# Minibinder variants against an arrestin-like domain

The target is the arrestin-like N-terminal domain-containing protein from Thermogutta sp.

Target sequence: MEPTILVRLDSPRTTFQPGETLSGEFRLEGATREQLRAVELSVLWYTDGKGDQDLHVRHFERWAPETGDVIIPGRAFRFSTVLPKSPLSYDGLILRIRWCLRLRVFLKEGGEVHEEIPFRLGRTAPARVKLA

Starting binder sequence: QSFLDDLEEYILENPDFPQDAKDLLEEYRRAVKRGGKDSEDAERIFESLVDLYIAWEEEQERKAQQ

The predicted pose of the binder on its target:
């Protein structure tokens, strides 16, 4: 049985300002403690050029029973980090900068499950422009 | 192909692009040799190259809208 990762941000927005706090909780369902090798949480940005991505991790947390961490399926785990001033999200000709929150759950039998929550840093969502 | 490889090609194809980028690319390569891609110096220089390209592209868009 493969676990499910449920993530909820404290703010329901998809766009955040530089220096703002990104926070929320996650929980794992459909797994037992004995199945889990580790859980990793990353807040990262990446460039998306003509093919390959370069990843830049700005916040990282890891929970592993082998290091004494307690992973309790079904329990909410809180996370919080202050977003940096740069780089801002960007959509250009040869450069795209994307931000995301990424969760990875590693299984003792091998393999992993992941979840990714994209967000924008810097620009608010475009407002609807009134025609007048 | 990574963003920096794409940028190197872009500079060759766009001679008006700021040529300081060539120096920054050299500095980036040296920083990676010193401490790897995750080193503080490599990250700082990478972000400088990103900023340089973004400033260039925004200027081109501004000129095109005049």
């Amino acid at each position: 049985m493969e676990p499910t990762i449920l993530v909820r941000l404290d703010s329901p927005r998809t766009t955040f300002q530089p220096g703002e706090t990104l926070s929320g909780e996650f929980r794992l369902e459909g797994a037992t403690r004995e199945q889990l090798r580790a859980v990793e949480l990353s807040v990262l940005w990446y460039t998306d050029g003509k093919g390959d991505q370069d990843l830049h991790v700005r916040h990282f947390e890891r929970w592993a029973p082998e290091t004494g961490d307690v992973i309790i399926p079904g329990r909410a785990f809180r996370f919080s980090t202050v977003l940096p001033k740069s780089p801002l999200s960007y959509d250009g000709l040869i450069l795209r900068i994307r931000w995301c929150l990424r969760l990875r759950v590693f299984l003792k039998e091998g393999g992993e499950v992941h979840e990714e929550i994209p967000f924008r840093l810097g620009r608010t969502a475009p407002a609807r422009v009134k025609l007048a | 192909q990574s963003f920096l490889d794409d940028l190197e090609e872009y500079i060759l194809e766009n001679p008006d692009f700021p040529q300081d980028a060539k120096d920054l690319l050299e500095e980036y390569r040296r920083a990676v040799k010193r401490g790897g891609k995750d080193s503080e110096d490599a990250e700082r220089i990478f972000e400088s190259l990103v900023d340089l390209y973004i400033a260039w592209e925004e200027e081109q868009e501004r000129k095109a809208q005049q």

All structures and binding outcomes here are computed predictions, and none comes from an assay.

## Helix 3 against the target's strands and loops

With E47Q and E61K in the binder, predicted affinity increases over the starting design. E47 lies against target W45 and forms a salt bridge with target R58, whereas neutral Q47 rests on target P87. K61 grazes target Y90 and D91, where E61 has no lasting contact, and binder E58 gains a hydrogen bond to Y90. The salt bridge appears dispensable, though neither substitution can take the credit alone. This variant becomes the working design.

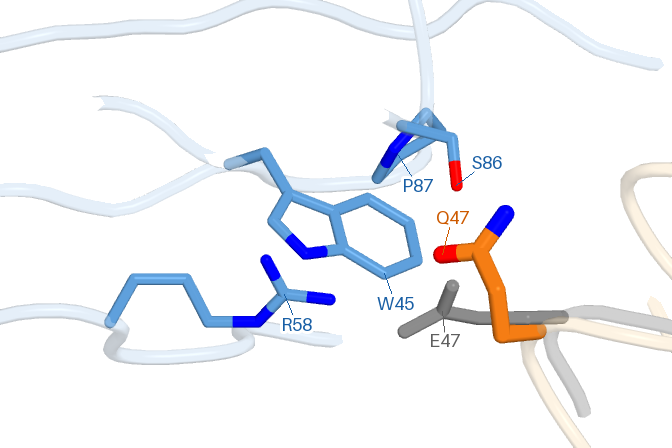
E47Q near target W45, R58, S86 and P87, with the old side chain gray, the new one orange and target residues blue. Here and below, any dashes link polar atoms that lie close in one sampled model; the text counts only contacts that most of the models share.

Against the working design, E43K with E57D likely loses on binding. K43 gives up the glutamate's hydrogen bond and packing with target H56. D57 still bonds to target Y90 but, being one carbon shorter, no longer reaches target G92 or the L93 backbone. Either loss could matter, and neither substitution is kept.

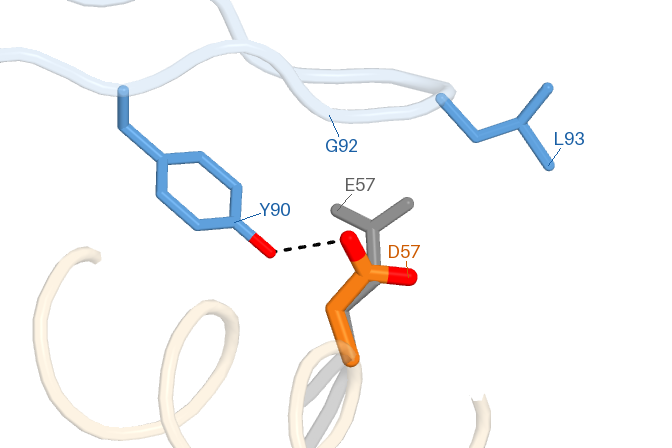
E57D beside target Y90, G92 and L93.

In the model, F46N with Y53W appears to compromise binding severely. The F46 ring covers W45, T47, D54 and H56 on the target's strands, while small, polar N46 only skims W45 and H56. W53 retains the tyrosine's contacts with target I94 and L95, but binder F3 loses I94. Uncovering the strands is a plausible cost, and the larger ring at 53 may add to it.

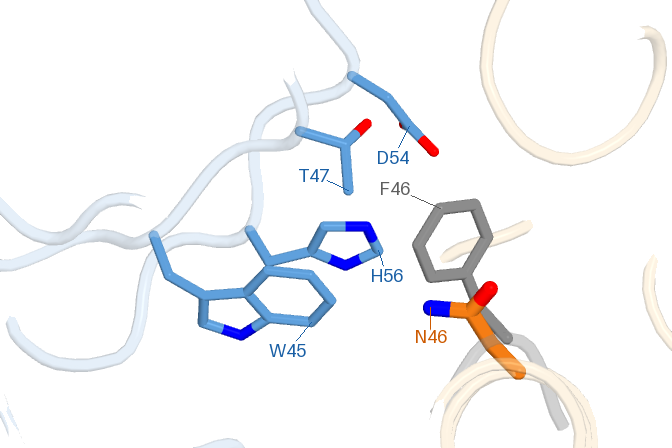
F46N over target W45, T47, D54 and H56.

D51E with E58L gives no change in predicted binding. The longer E51 just reaches target S86 and P87, and binder Q47 picks up hydrogen bonds to target S86 and R58. L58 still lies against target Y90 but cannot hydrogen-bond to it as E58 does. Gains and losses may cancel, and the working design stays as it is.

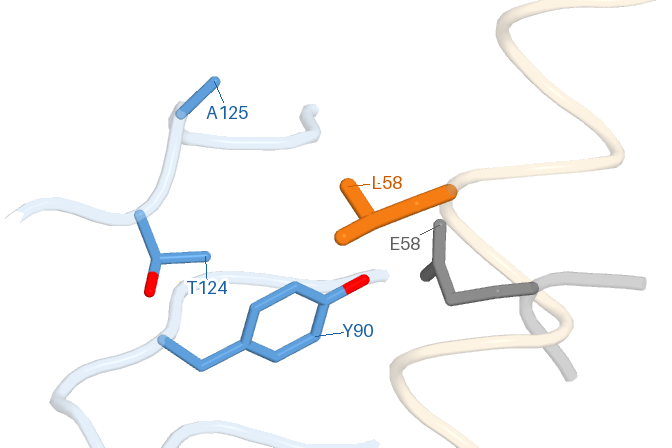
E58L with target Y90, T124 and A125.

## The target loop from Y90 to L95

If F3I and Q47M are introduced, binding is expected to weaken sharply. In helix 1, F3 spans target I94 and L95, while the smaller I3 contacts target T47 and L95 and leaves I94. M47 lies on target W45 and P87 but lacks glutamine's polar amide. The extra nonpolar contact evidently does not make up for what the pair removes.

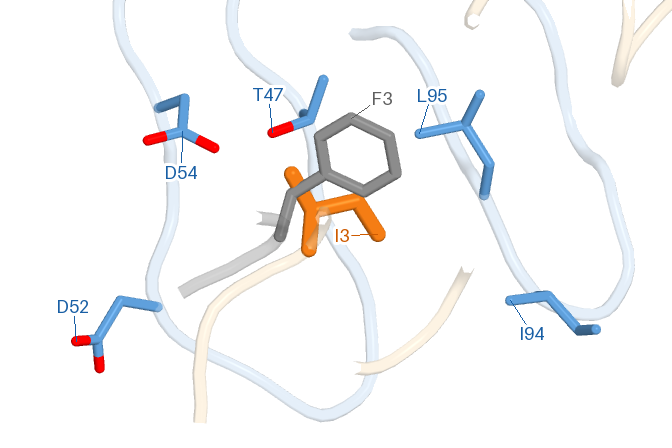
F3I among target T47, D52, D54, I94 and L95.

The L7Y and Y53W variant is predicted to bind the target worse. L7 only brushes target I94, and Y7 has no lasting contact at all. W53 again sits on target I94 and L95, and again binder F3 loses I94. Larger rings may disturb how helices 1 and 3 share this small hydrophobic patch.

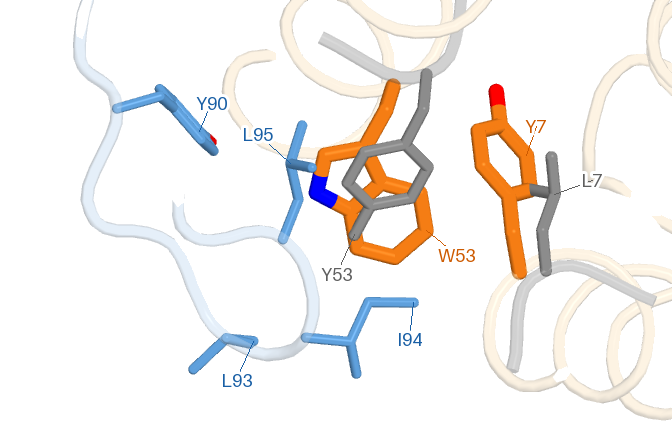
Y53W and L7Y near target Y90, L93, I94 and L95.

Following Y53F and I54L, modelled affinity falls far below that of the working design. Both old residues contact target L95, and neither new one does: F53 keeps only target I94, and L54 only target Y90. Binder F3 also loses I94, and binder E58 its hydrogen bond to Y90. Removing a hydroxyl and moving a branch are conservative changes, yet together they seem to unsettle the fit along this loop.

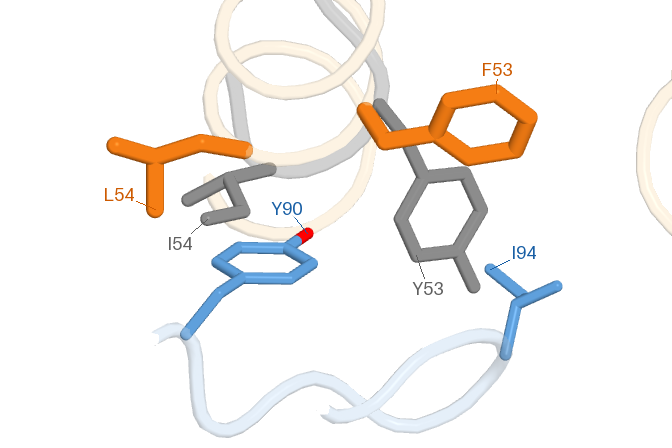
I54L and Y53F beside target Y90 and I94, with the old binder laid onto the new pose.

The combination of E43K, E57D and E58L likely loses on binding. K43 barely reaches target H56, D57 lets go of target G92 and the L93 backbone, and L58 meets target Y90 without a hydrogen bond. Binder K61 now bonds to Y90 instead, but that does not rescue the pairing of K43 and D57.

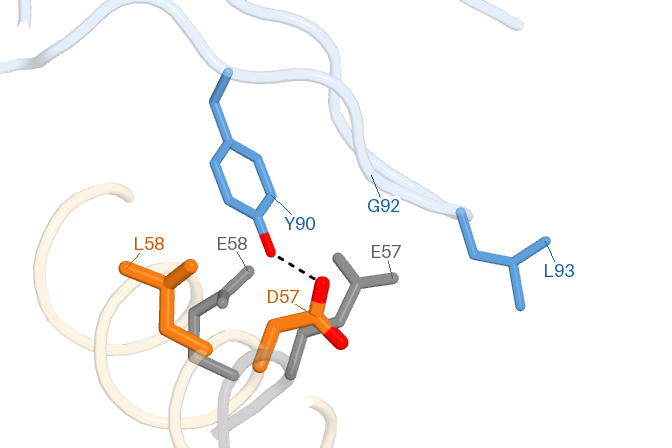
E57D and E58L beside target Y90, G92 and L93.

By calculation, D6L with Y53W appears to compromise binding heavily. D6 hydrogen-bonds to the backbone of target K50 and lies against K50 and I94, whereas leucine cannot form that bond and only grazes both. W53 holds target I94 and L95, but binder F3 and Y10 both lose I94. Every variant with W53 has now separated F3 from I94, which suggests crowding, although W53 is never tested alone.

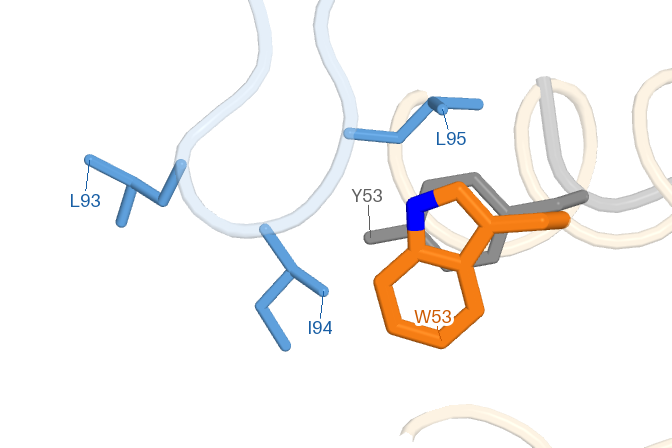
Y53W against target L93, I94 and L95.

## The target's S86, P87 and Y90

Q47L with E57L makes a much worse binder in the prediction. The complex cannot be placed with confidence, so the new contacts are unknown. In the working design, Q47 rests on target P87, and E57 hydrogen-bonds to target Y90 and the L93 backbone. Leucine can make neither of those bonds, which may contribute to the loss.

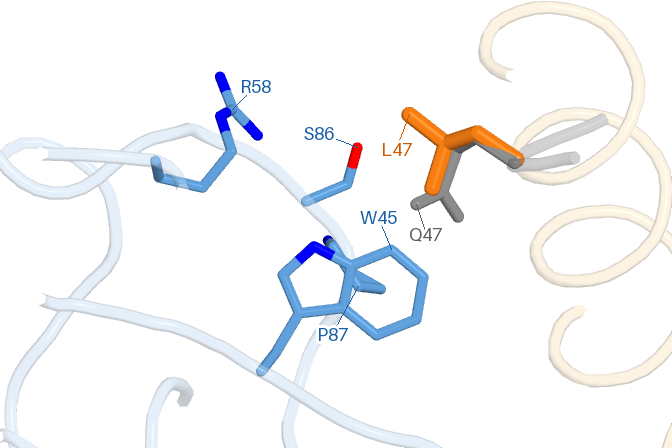
Q47L with target W45, R58, S86 and P87.

If D38N, D51E and I54V are introduced, binding is expected to improve. Position 38, in a binder loop, has no lasting target contact before or after. E51 reaches far enough to hydrogen-bond to target S86, which D51 does not, and binder Q47 now bonds to both the side chain and backbone of S86. The smaller V54 keeps target Y90 and gives up L95, while binder V50 gains target I97.

The polar network around S86 is a plausible source of the gain, but the earlier variant with D51E only tied, so the credit stays with the combination. All three substitutions enter the working design.

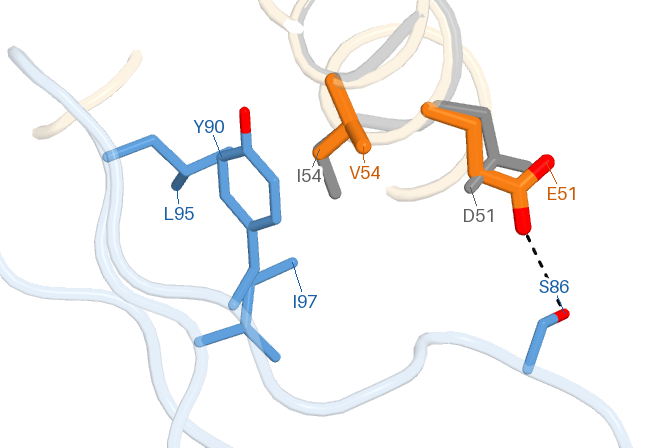
I54V and D51E near target S86, Y90, L95 and I97, with the old binder laid onto the new pose.

The E57D and Q65N variant is predicted to bind far worse. Position 65 stays clear of the target with either side chain. D57 keeps target Y90 but loses G92 and L93, including the backbone hydrogen bond. Binder Y53 and K61 find new bonds to the backbone of that loop, apparently without compensating. The shortened acid at 57 is the likelier cause.

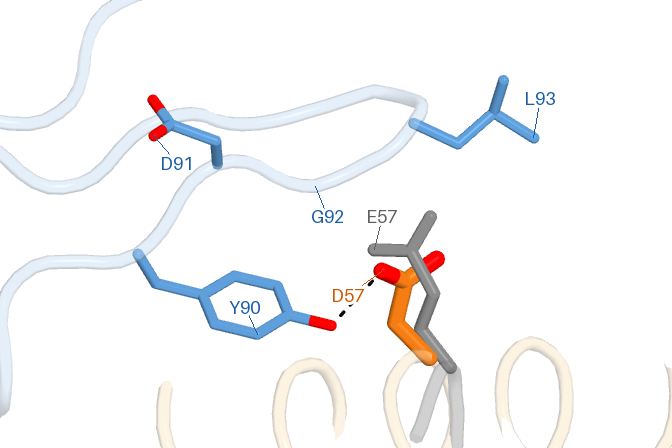
E57D beside target Y90, D91, G92 and L93.

With E43D and E57D, computed affinity decreases steeply. D43 preserves the hydrogen bond to target H56 and adds a salt bridge with target R58, though it no longer packs against H56. D57 again falls short of target G92 and L93, while binder F3 loses target I94 and binder E58 its bond to Y90. As with E47, a salt bridge to R58 is no assurance of better predicted binding.

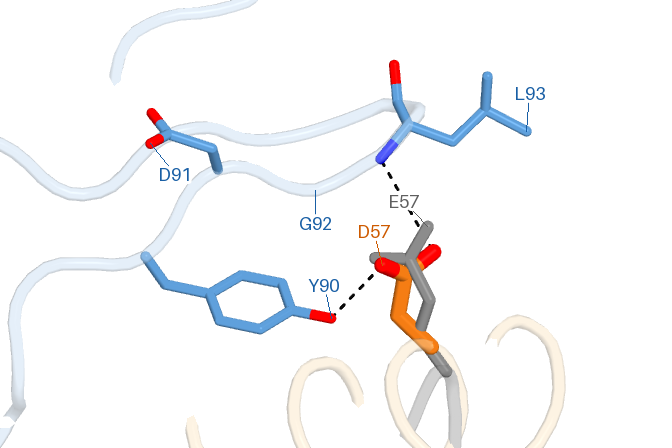
E57D with target Y90, D91, G92 and L93.

## Helix 1 and the neighboring face of helix 3

Against the working design, L7I with Q47A likely loses on binding by a wide margin. No reliable bound arrangement emerges. L7 has only a light contact with target I94, whereas Q47 bonds to target S86 and rests on P87. Alanine has neither the reach nor the amide for that role, although a β-branched isoleucine could also strain helix 1.

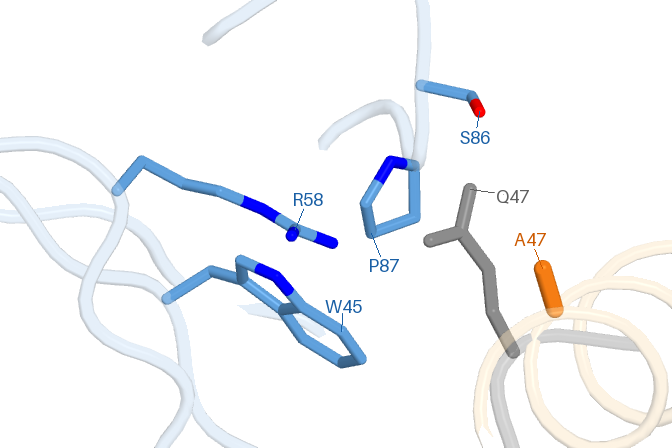
Q47A with target W45, R58, S86 and P87.

In the model, F3H with Q47F appears to compromise binding badly. H3 leaves target I94 and hydrogen-bonds to target T47 and the backbone of T47, G49, G51 and D52. F47 lies on target W45, S86 and P87 but cannot keep the glutamine's bonds to S86. The many new contacts do not translate into predicted affinity, perhaps because burying polar groups costs them their bonds to water.

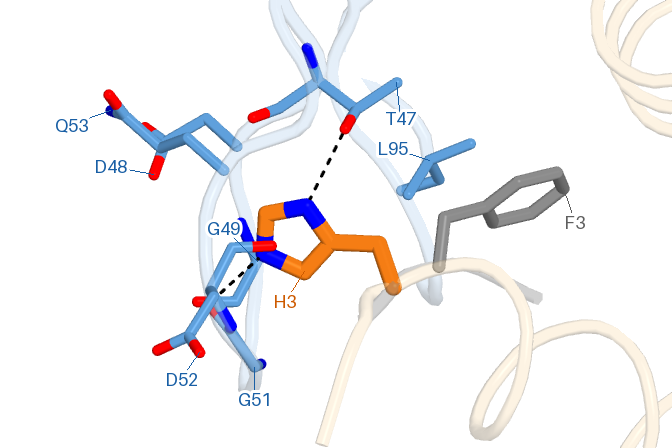
F3H among target T47, D48, G49, G51, D52, Q53 and L95.

D6Q with Y10F gives a far weaker predicted binder. D6 rests against target K50, while Q6 only skims target K50, G51 and I94. F10 keeps the tyrosine's contact with I94, but binder F3 loses its own. Removing a negative charge beside K50 may hurt, though these modest contact changes do not fully explain so large a drop.

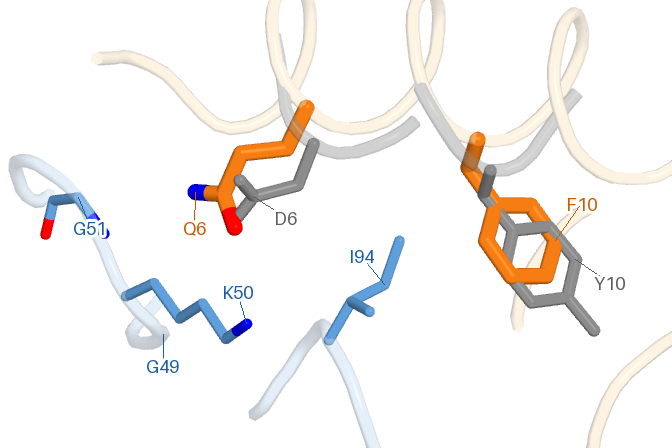
D6Q and Y10F near target G49, K50, G51 and I94.

## Helix 2 and the contacts with target H56 and Y90

If A21V and E43K are introduced, binding is expected to improve. Position 21, in helix 2, has no lasting target contact as either residue. K43 trades the glutamate's hydrogen bond and packing with target H56 for a glancing touch, and binder V50 gains target L95. The contacts do not readily explain the gain. Still, the H56 bond appears dispensable, which points toward E57D in the earlier losses that included E43K. Both substitutions join the working design.

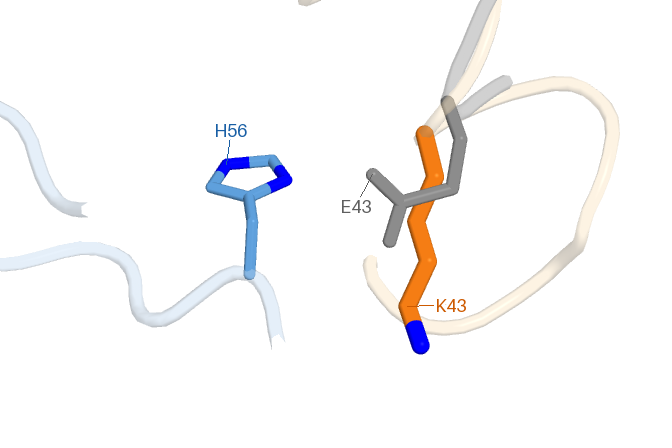
E43K beside target H56.

The L25F, E26Q and E57D variant is predicted to bind much worse. Positions 25 and 26 in helix 2 stay off the target, though they could affect the binder's fold. D57 once more holds target Y90 while losing G92 and L93, and binder F3 loses target I94. Every variant carrying E57D is predicted to bind worse, whatever accompanies it, so glutamate's length very probably matters here.

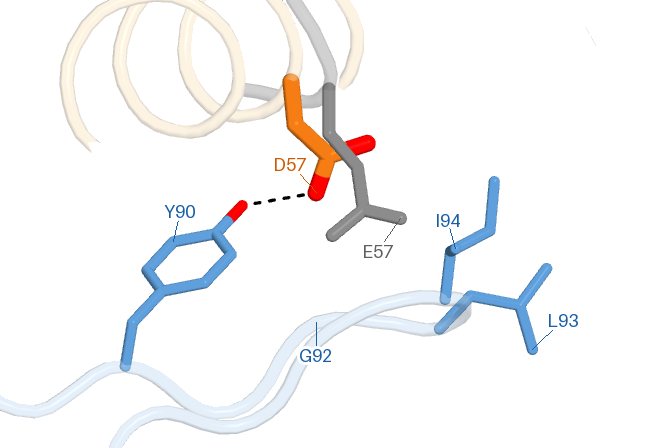
E57D near target Y90, G92, L93 and I94.

After L7F and K43I, modelled affinity decreases greatly, and the binder cannot be positioned with confidence. L7 and K43 only brush target I94 and H56, respectively, so lost contacts explain little. A bulky ring at 7 or a β-branched residue at 43 might disturb the helices, but the two effects cannot be separated.

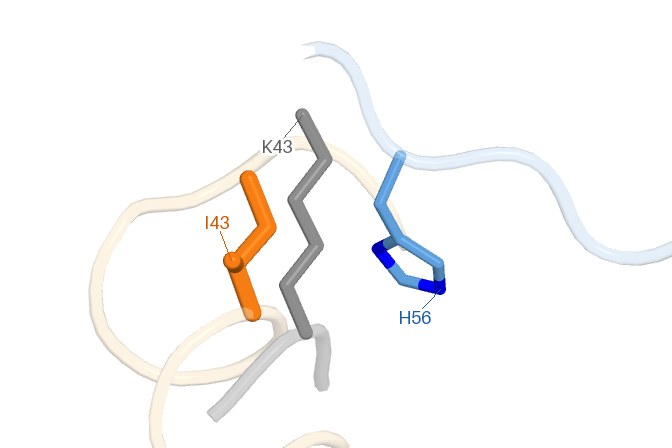
K43I with target H56.

## What the target wants from a binder

The best design overall carries A21V, D38N, E43K, E47Q, D51E, I54V and E61K. It is predicted to bind far better than the starting design, and its interface is modelled with confidence.

Final binder sequence: QSFLDDLEEYILENPDFPQDVKDLLEEYRRAVKRGGKNSEDAKRIFQSLVELYVAWEEEQKRKAQQ

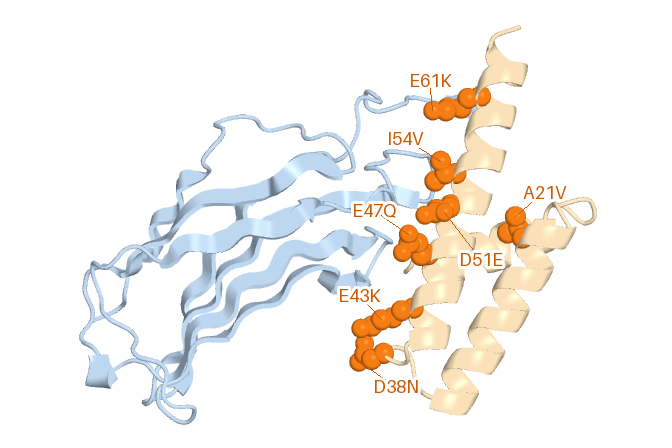
The final complex, with the target pale blue, the binder pale orange and side chains that differ from the start shown as orange spheres.

The predictions favor a hydrophobic center built mainly on helix 3. Aromatic F46 covers target W45, T47 and H56, and compact V50 meets target W45, L95 and I97. Binder F3 and Y53 share target I94 and L95, and small, branched V54 rests on target Y90.

Around that center, they favor polar side chains long enough to reach the target's loops. Binder Q47 and E51 hydrogen-bond to target S86, and binder E57 links target Y90 to the L93 backbone. Binder E58 also bonds to Y90, though it seems more replaceable. Neither a salt bridge to target R58 nor a hydrogen bond to target H56 appears necessary.

The predictions argue most consistently against aspartate at binder position 57, nonpolar residues at 47 and tryptophan at 53. Variants replacing binder F3, D6, L7 or F46 also fare poorly, and many of the weaker designs lose the contact between binder F3 and target I94. Since every substitution comes with at least one other, these preferences are inferred from combinations.